The target is a UBC core domain-containing protein from green plants (Viridiplantae).

Target sequence: MKWKCHIPGKQATDWEGGFYPLTMEFSEDYPTKPPKCKFPAGFFHPNIYPSGTVCLSILNEDEGWRPSITIKQLLLGIQELLDTPNPGSPAQSDAFVLFTQQKAEYVKKVKRQAASYPPPS

Starting nanobody, numbered sequentially along the chain: QVQLVESGGGLVQAGGSLRLSCAASGASSRIYMMTWFRQAPGKEREFVAAVQWDSGTTTYLPSVKGRFTISRDNAKNTVYLQMSSLKPEDTAVYYCGGHFEDYSDPDNYRKYWGQGTQVTVSS

Here is the predicted structure of the unmutated complex.
């Protein structure tokens, strides 16, 4: 089962103004196993794989996933991840290199991406 | 199930060198990225180096750049950390971490951690 939704960029962050599409894929083992959460392929963020798959502890059954975690908590956690990258879990080299070594260029790319995902209407 | 086994840690004098190894076993997954982290007593786990398996692209913690080299052996599914010009502040437990792709579902990434290997640099 796949759910389509959007994650708005948090106010007062470089992600503000973006309305980022997210797909949640639920397996037959949900809620024992977490859903697979994906942004579009090529999405720019240090903790998002090139495929778009989100790398976050509460989405990993071997880390912080618990069956009691609600969909709302997942979406809020993913929103928080956008502006608070985890330096201990690099999932793509391009964004991670910029985030750690060229912060000004990182911010430019984040803002450019936000502009490419405007809210509807 | 993937298992990561680190080796090569030990006691070394300042200015010395060590080579850490991390071998991946478990036949059902392909390595996407291998990483080294370290954790000193009372401190948070700290990123040290990463290598993207297919491209060979590397990333380093700024304080180790030029002293440490991450490399890989594709045939052995093994990542290495060559540490040179070691300093007492490099003393930590060094952990191998890996991101693996499922052969049957390449969008399905899994993370695995090794048990760690102690590196102690005496002054």
């Amino acid at each position: 089962m796949k759910w389509k939704c959007h994650i708005p960029g948090k106010q007062a962050t470089d992600w503000e103004g973006g309305f980022y599409p997210l797909t949640m894929e639920f397996s037959e083992d949900y809620p024992t196993k977490p859903p697979k959460c994906k942004f579009p392929a090529g999405f720019f963020h240090p903790n998002i794989y090139p495929s778009g798959t989100v790398c976050l502890s509460i989405l990993n059954e071997d880390e912080g996933w618990r069956p009691s975690i609600t969909i709302k908590q997942l979406l809020l956690g993913i929103q928080e991840l956008l502006d608070t990258p985890n330096p201990g879990s690099p999932a793509q080299s391009d964004a991670f290199v910029l985030f750690t070594q060229q912060k000004a260029e990182y911010v430019k790319k984040v803002k450019r991406q936000a502009a490419s995902y405007p809210p509807p209407s | 199930q993937v298992q990561l086994v680190e080796s090569g840690g030990g006691l070394v004098q300042a200015g010395g060198s060590l080579r850490l190894s991390c071998a991946a076993s478990g036949a059902s997954s392909r390595i996407y990225m291998m990483t080294w982290f370290r954790q000193a007593p009372g401190k948070e786990r700290e990123f040290v180096a990463a290598v993207q398996w297919d491209s060979g692209t590397t990333t380093y913690l700024p304080s180790v750049k030029g002293r440490f080299t991450i490399s890989r052996d594709n045939a052995k599914n093994t990542v290495y950390l060559q540490m040179s010009s070691l300093k007492p502040e490099d003393t930590a437990v060094y952990y191998c971490g890996g991101h693996f792709e499922d052969y049957s579902d390449p969008d399905n990434y899994r993370k695995y951690w090794g048990q760690g290997t102690q590196v102690t640099v005496s002054s």

The structures described here are computed, and every binding outcome is inferred from them rather than measured.

The first variant makes the substitution N108D in the binder's CDR3, where N108 only grazes target K36. Predicted affinity stands level with that of the starting sequence, which remains the working design. The aspartate also stays at the edge of K36, probably too loosely placed to profit from the opposite charge.

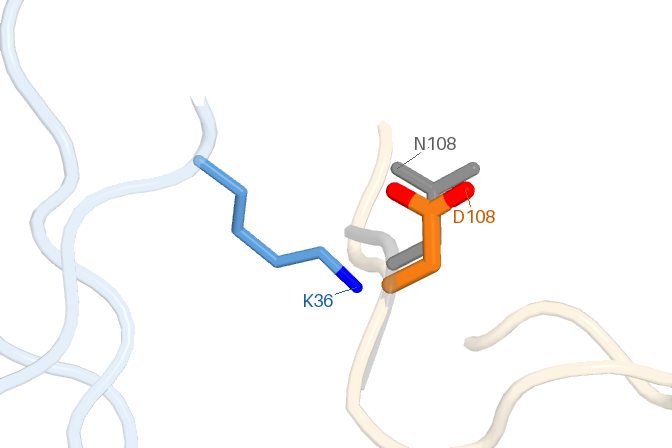
N108D beside target K36, with the old side chain in gray, the new one in orange and the target in blue. Only one of the repeated predictions is pictured each time, with dashes for its possible hydrogen bonds; the description keeps to bonds found in a majority of the models.

E101R and R110L together change two CDR3 residues that have no lasting contact with the target. The modelled interface is plausibly more stable, and this variant becomes the working design. Neither new side chain settles against the target, and binder K111 loses its packing against target C55. The contacts do not explain the gain, and neither substitution can be credited alone.

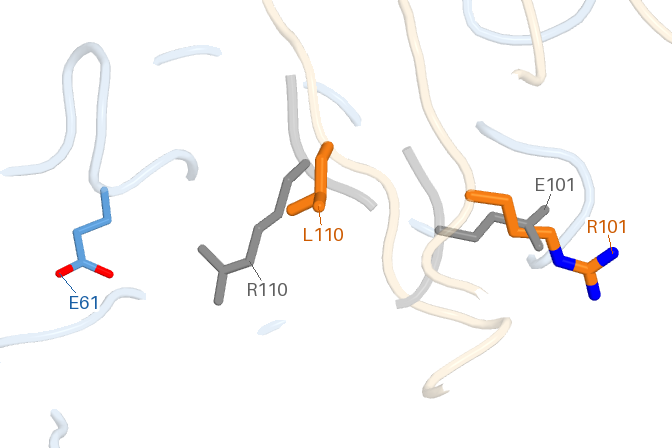
R110L and E101R, shown with target E61.

Y32D in CDR1 is paired with T58E in CDR2. Binder Y32 rests against target Y49 and P50 and hydrogen-bonds to the backbone of A91, while T58 just brushes target V97. Against the working design, predicted binding is far weaker, and the pair is dropped. No reliable binding arrangement emerges. A likely cause is the exchange of a well-packed ring for a short, charged side chain, although T58E may contribute.

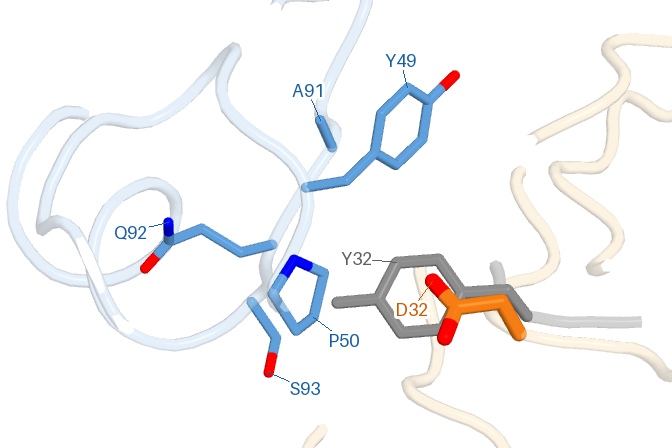
Y32D among target Y49, P50, A91, Q92 and S93.

T57Q lengthens a CDR2 residue that lies against S93 in a target helix. Computed affinity stands level with that of the working design, which is kept. The glutamine meets the same serine, so its extra reach appears to add little.

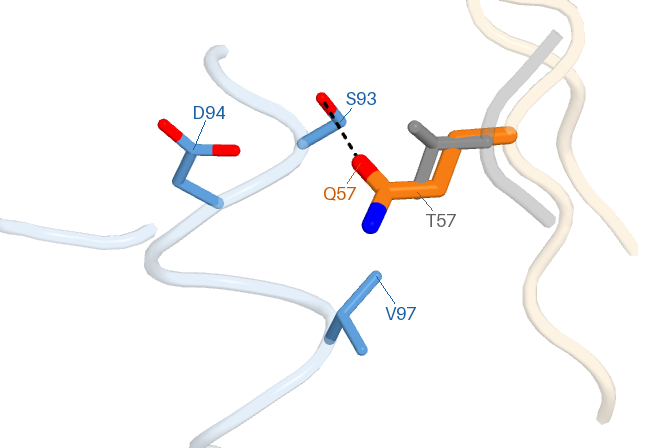
T57Q with target S93, D94 and V97.

The next variant combines M33P and D107K. In CDR1, M33 contacts target P90, Q92 and S93. In CDR3, D107 forms a salt bridge with target K38, touches S51 and hydrogen-bonds through its backbone to T53. The predicted interface is much less stable, and neither change is retained. The binder can no longer be placed with confidence. Proline could distort CDR1 and remove the methionine's packing, and lysine could repel target K38, but the two effects cannot be separated.

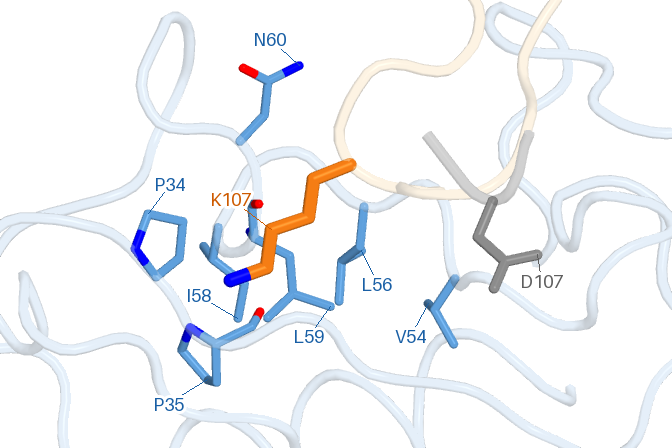
D107K, with the variant laid onto the earlier design's pose, shown with target P34, P35, V54, L56, I58, L59 and N60.

D105E and D107G alter the CDR3 aspartates that form salt bridges with target K36 and K38, respectively. Compared with the working design, expected binding is equivalent, so the aspartates stay. E105 keeps the bridge to K36, while G107 gives up the one to K38 and makes backbone hydrogen bonds to target S51 and T53. Backbone bonding may make up for the lost charge pair.

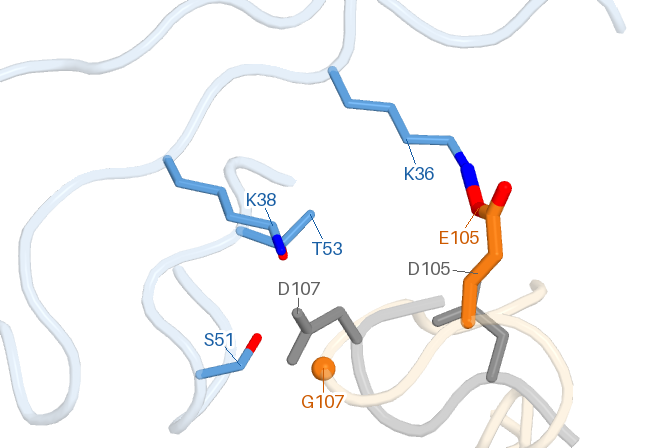
D107G and D105E with target K36, K38, S51 and T53.

T35I and Y109R replace a CDR1 threonine that sits against target P90 and a CDR3 tyrosine that leans on target Y49. Predicted affinity falls far below that of the working design, and the variant is set aside. Its placement on the target is too uncertain to assign contacts. Arginine may be a poor replacement for ring-against-ring packing, or the larger isoleucine may crowd P90, or both.

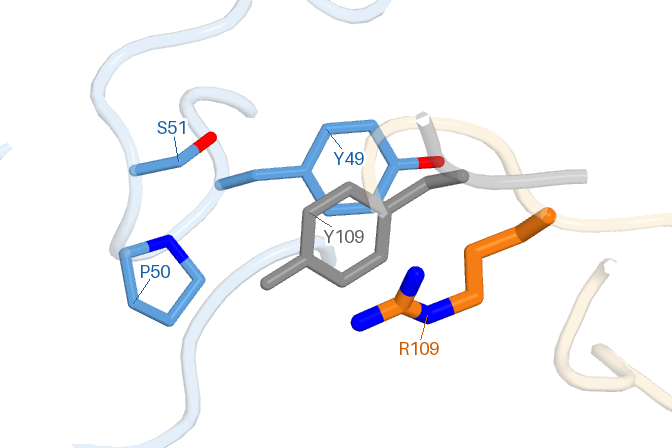
Y109R near target Y49, P50 and S51.

Y32H changes only the CDR1 tyrosine that contacts target Y49, P50 and the backbone of A91. The computed interface is plausibly more stable, and H32 enters the working design. Histidine preserves both the packing and the hydrogen bond. Elsewhere, binder Q52 gains a hydrogen bond to the backbone of target S93, and binder Y109 gains contact with target T53. The smaller ring may do the tyrosine's job while letting neighboring loops settle closer.

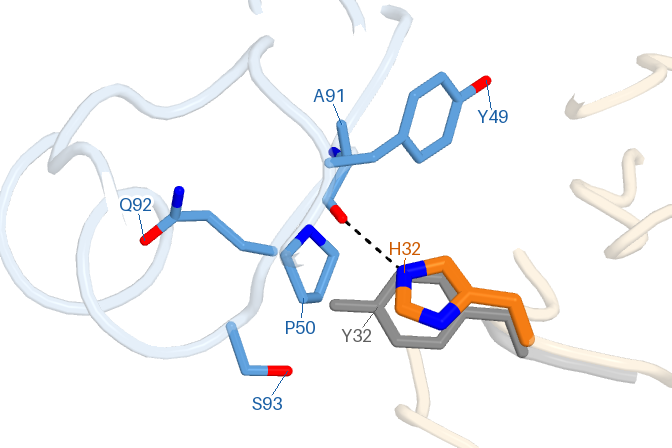
Y32H among target Y49, P50, A91, Q92 and S93.

T57Q and N108D are now tried together, at binder positions that touch target S93 and skim target K36, respectively. Relative to the working design, predicted binding is equivalent, and the pair is not adopted. Q57 reaches target V97 as well as S93, and D108 sits more firmly against K36. Binder D107 picks up target S51, while binder Y109 loses target T53. These shifts seem either minor or mutually offsetting.

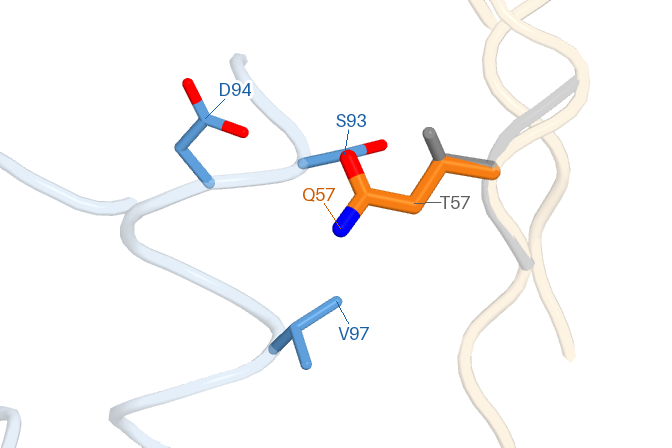
T57Q beside target S93, D94 and V97.

D107S removes the charge from the binder residue that packs and forms a salt bridge with target K38, and whose backbone bonds to target T53. Expected affinity is on a level with that of the working design, which keeps D107. Serine hydrogen-bonds to K38, and its backbone bonds to target S51 and T53, although binder Y109 again loses T53. As with glycine, the salt bridge appears dispensable when other polar contacts replace it.

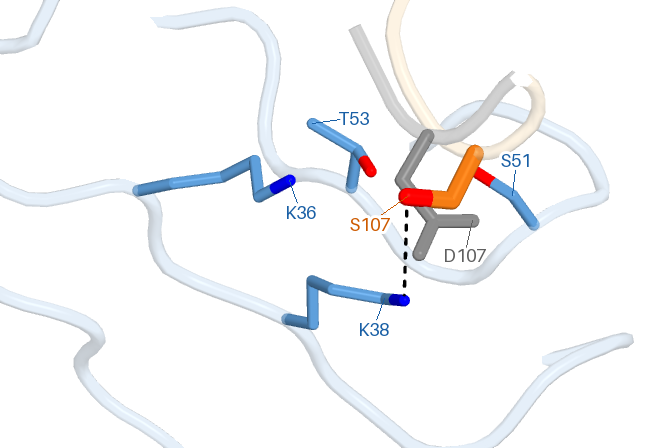
D107S with target K36, K38, S51 and T53.

T57Q is next combined with T58R. These adjacent CDR2 threonines contact target S93 and, faintly, V97. The modelled interface is plausibly more stable, and both substitutions pass into the working design. Q57 stays on S93, R58 lightly brushes target V97 and Q101, and binder T59 gains packing against target T100. Because T57Q made little difference in earlier designs, the arginine is the likelier contributor, perhaps by adjusting how CDR2 meets the helix, but T58R is not tested alone.

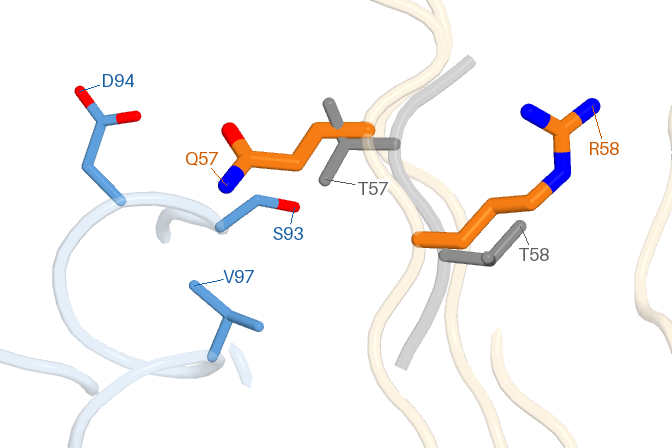
T57Q and T58R with target S93, D94 and V97.

Q52M replaces the CDR2 glutamine that lies against target S93 and hydrogen-bonds to its backbone. Against the working design, binding is predicted to be far weaker, so Q52 stays. Methionine still touches S93 but cannot donate the hydrogen bond. Binder M33 gains contact with target A91, and binder Q57 bonds to S93, but binder T35, T59 and K111 lose their packing against target P90, T100 and C55, respectively. The glutamine's amide probably helps align the wider interface.

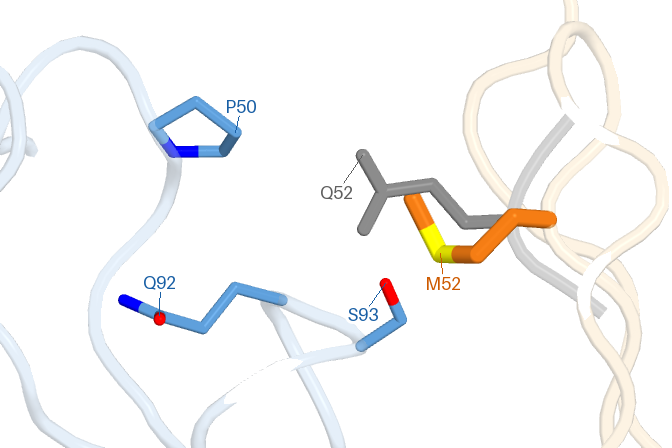
Q52M with target P50, Q92 and S93.

R58S shortens the CDR2 arginine that has only glancing contact with target V97 and Q101. Computed affinity stands far below that of the working design, and R58 is retained. Serine grazes V97 alone. Binder T59 trades its packing against target T100 for hydrogen bonds to T100 and Q101, and binder Q57 bonds to target S93, while the backbone of binder Y60 loses its bond to Q101. This suggests that arginine matters indirectly, through the seating of its neighbors.

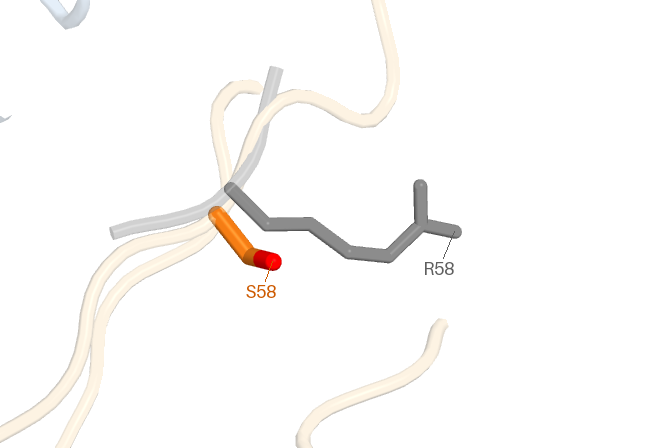
R58S, with no target residue close enough to be drawn.

T59N is paired with D107L. Binder T59 nestles against F96, V97 and T100 of the target helix, while D107 contacts target K36, K38 and T53. The interface is predicted to be much less stable, and the working design is unchanged. N59 keeps F96 and V97 but exchanges packing against T100 for hydrogen bonds to target T100 and Q101. L107 keeps only the backbone bond to T53. Binder Q57 and K65 gain hydrogen bonds to target D94 and Q101, respectively. Poorer packing on the helix or the lost lysine contacts could each be responsible.

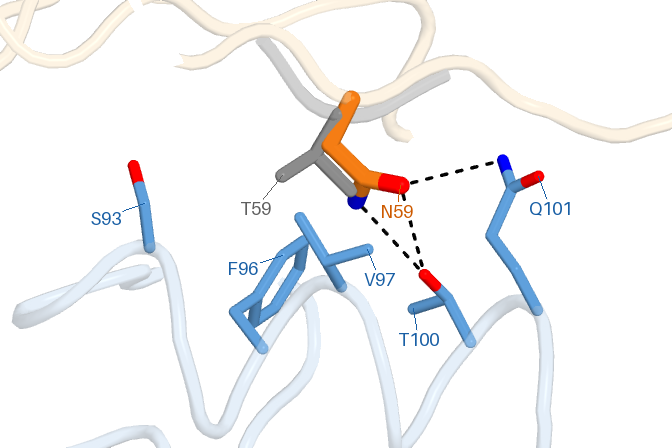
T59N with target S93, F96, V97, T100 and Q101.

T35G and T59D change the binder threonines that rest on target P90 and on target F96, V97 and T100. Compared with the working design, expected binding is far weaker, and both are discarded. G35 has no stable target contact, and D59, like asparagine, hydrogen-bonds to target T100 and Q101 while packing against only F96 and V97. Binder Q52 loses its bond to the target S93 backbone, and binder K111 leaves target C55. Glycine may open a gap, and aspartate may be costly to strip of water beside nonpolar residues.

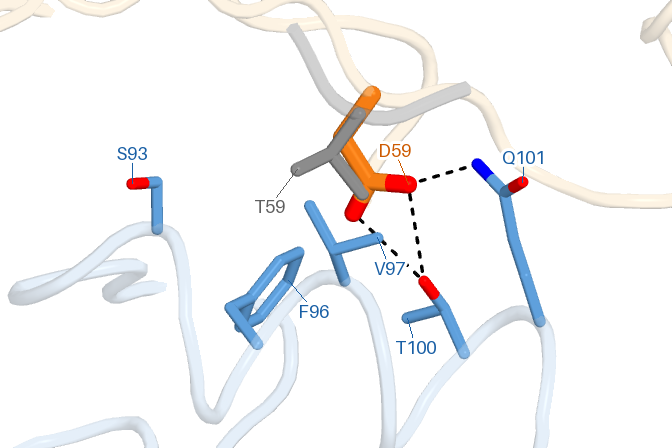
T59D with target S93, F96, V97, T100 and Q101.

H32K puts lysine in place of the CDR1 histidine that contacts target Y49 and P50 and bonds to the backbone of A91. Predicted affinity drops far below that of the working design, so H32 stays. No dependable model of the complex results. A flexible, charged chain probably cannot supply the flat packing surface that tyrosine and histidine share.

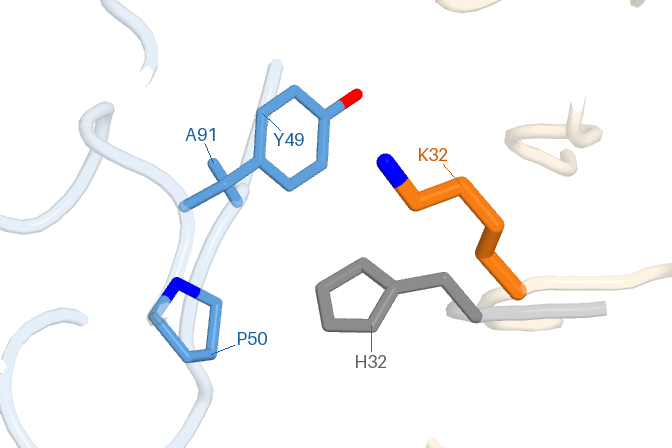
H32K with target Y49, P50 and A91.

The best design overall carries Y32H, T57Q, T58R, E101R and R110L. It is predicted to bind far better than the starting nanobody, and its interface is modelled with confidence.

Final sequence: QVQLVESGGGLVQAGGSLRLSCAASGASSRIHMMTWFRQAPGKEREFVAAVQWDSGQRTYLPSVKGRFTISRDNAKNTVYLQMSSLKPEDTAVYYCGGHFRDYSDPDNYLKYWGQGTQVTVSS

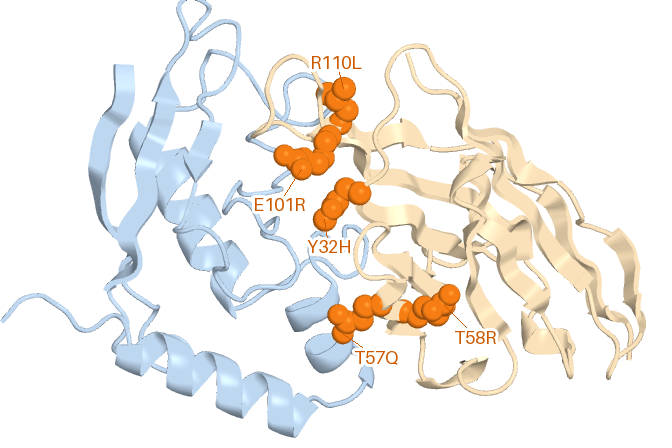
The whole final complex, with the target in pale blue, the binder in pale orange and the side chains that differ from the start as orange spheres.

Against this target, the predictions favor rings around target Y49 and P50. Binder position 32 does best with histidine, which also bonds to the target A91 backbone, and binder H99 and Y109 flank Y49. Binder M33 and T35 cover target P90, with framework F37 against target G88. Variants with a charged residue at 32 or 109, proline at 33, or isoleucine or glycine at 35 all fare badly, although only H32K is tested alone.

Along the target helix, the predictions favor binder Q52 for its hydrogen bond to the S93 backbone, and binder T59 and F47 for packing around F96 and T100, with arginine at 58 in apparent support. Methionine at 52 and serine at 58 are best avoided, as probably are asparagine and aspartate at 59. Every variant that trades position 59's packing against T100 for hydrogen bonds is predicted to bind much more weakly.

In CDR3, binder D105, D107 and K111 pair with target K36, K38 and E63. There is some latitude here, since glutamate at 105 and serine or glycine at 107 are tolerated, whereas the paired variants containing lysine or leucine at 107 are disfavored. The predictions also favor keeping binder R101 and L110 together, although neither makes steady contact with the target.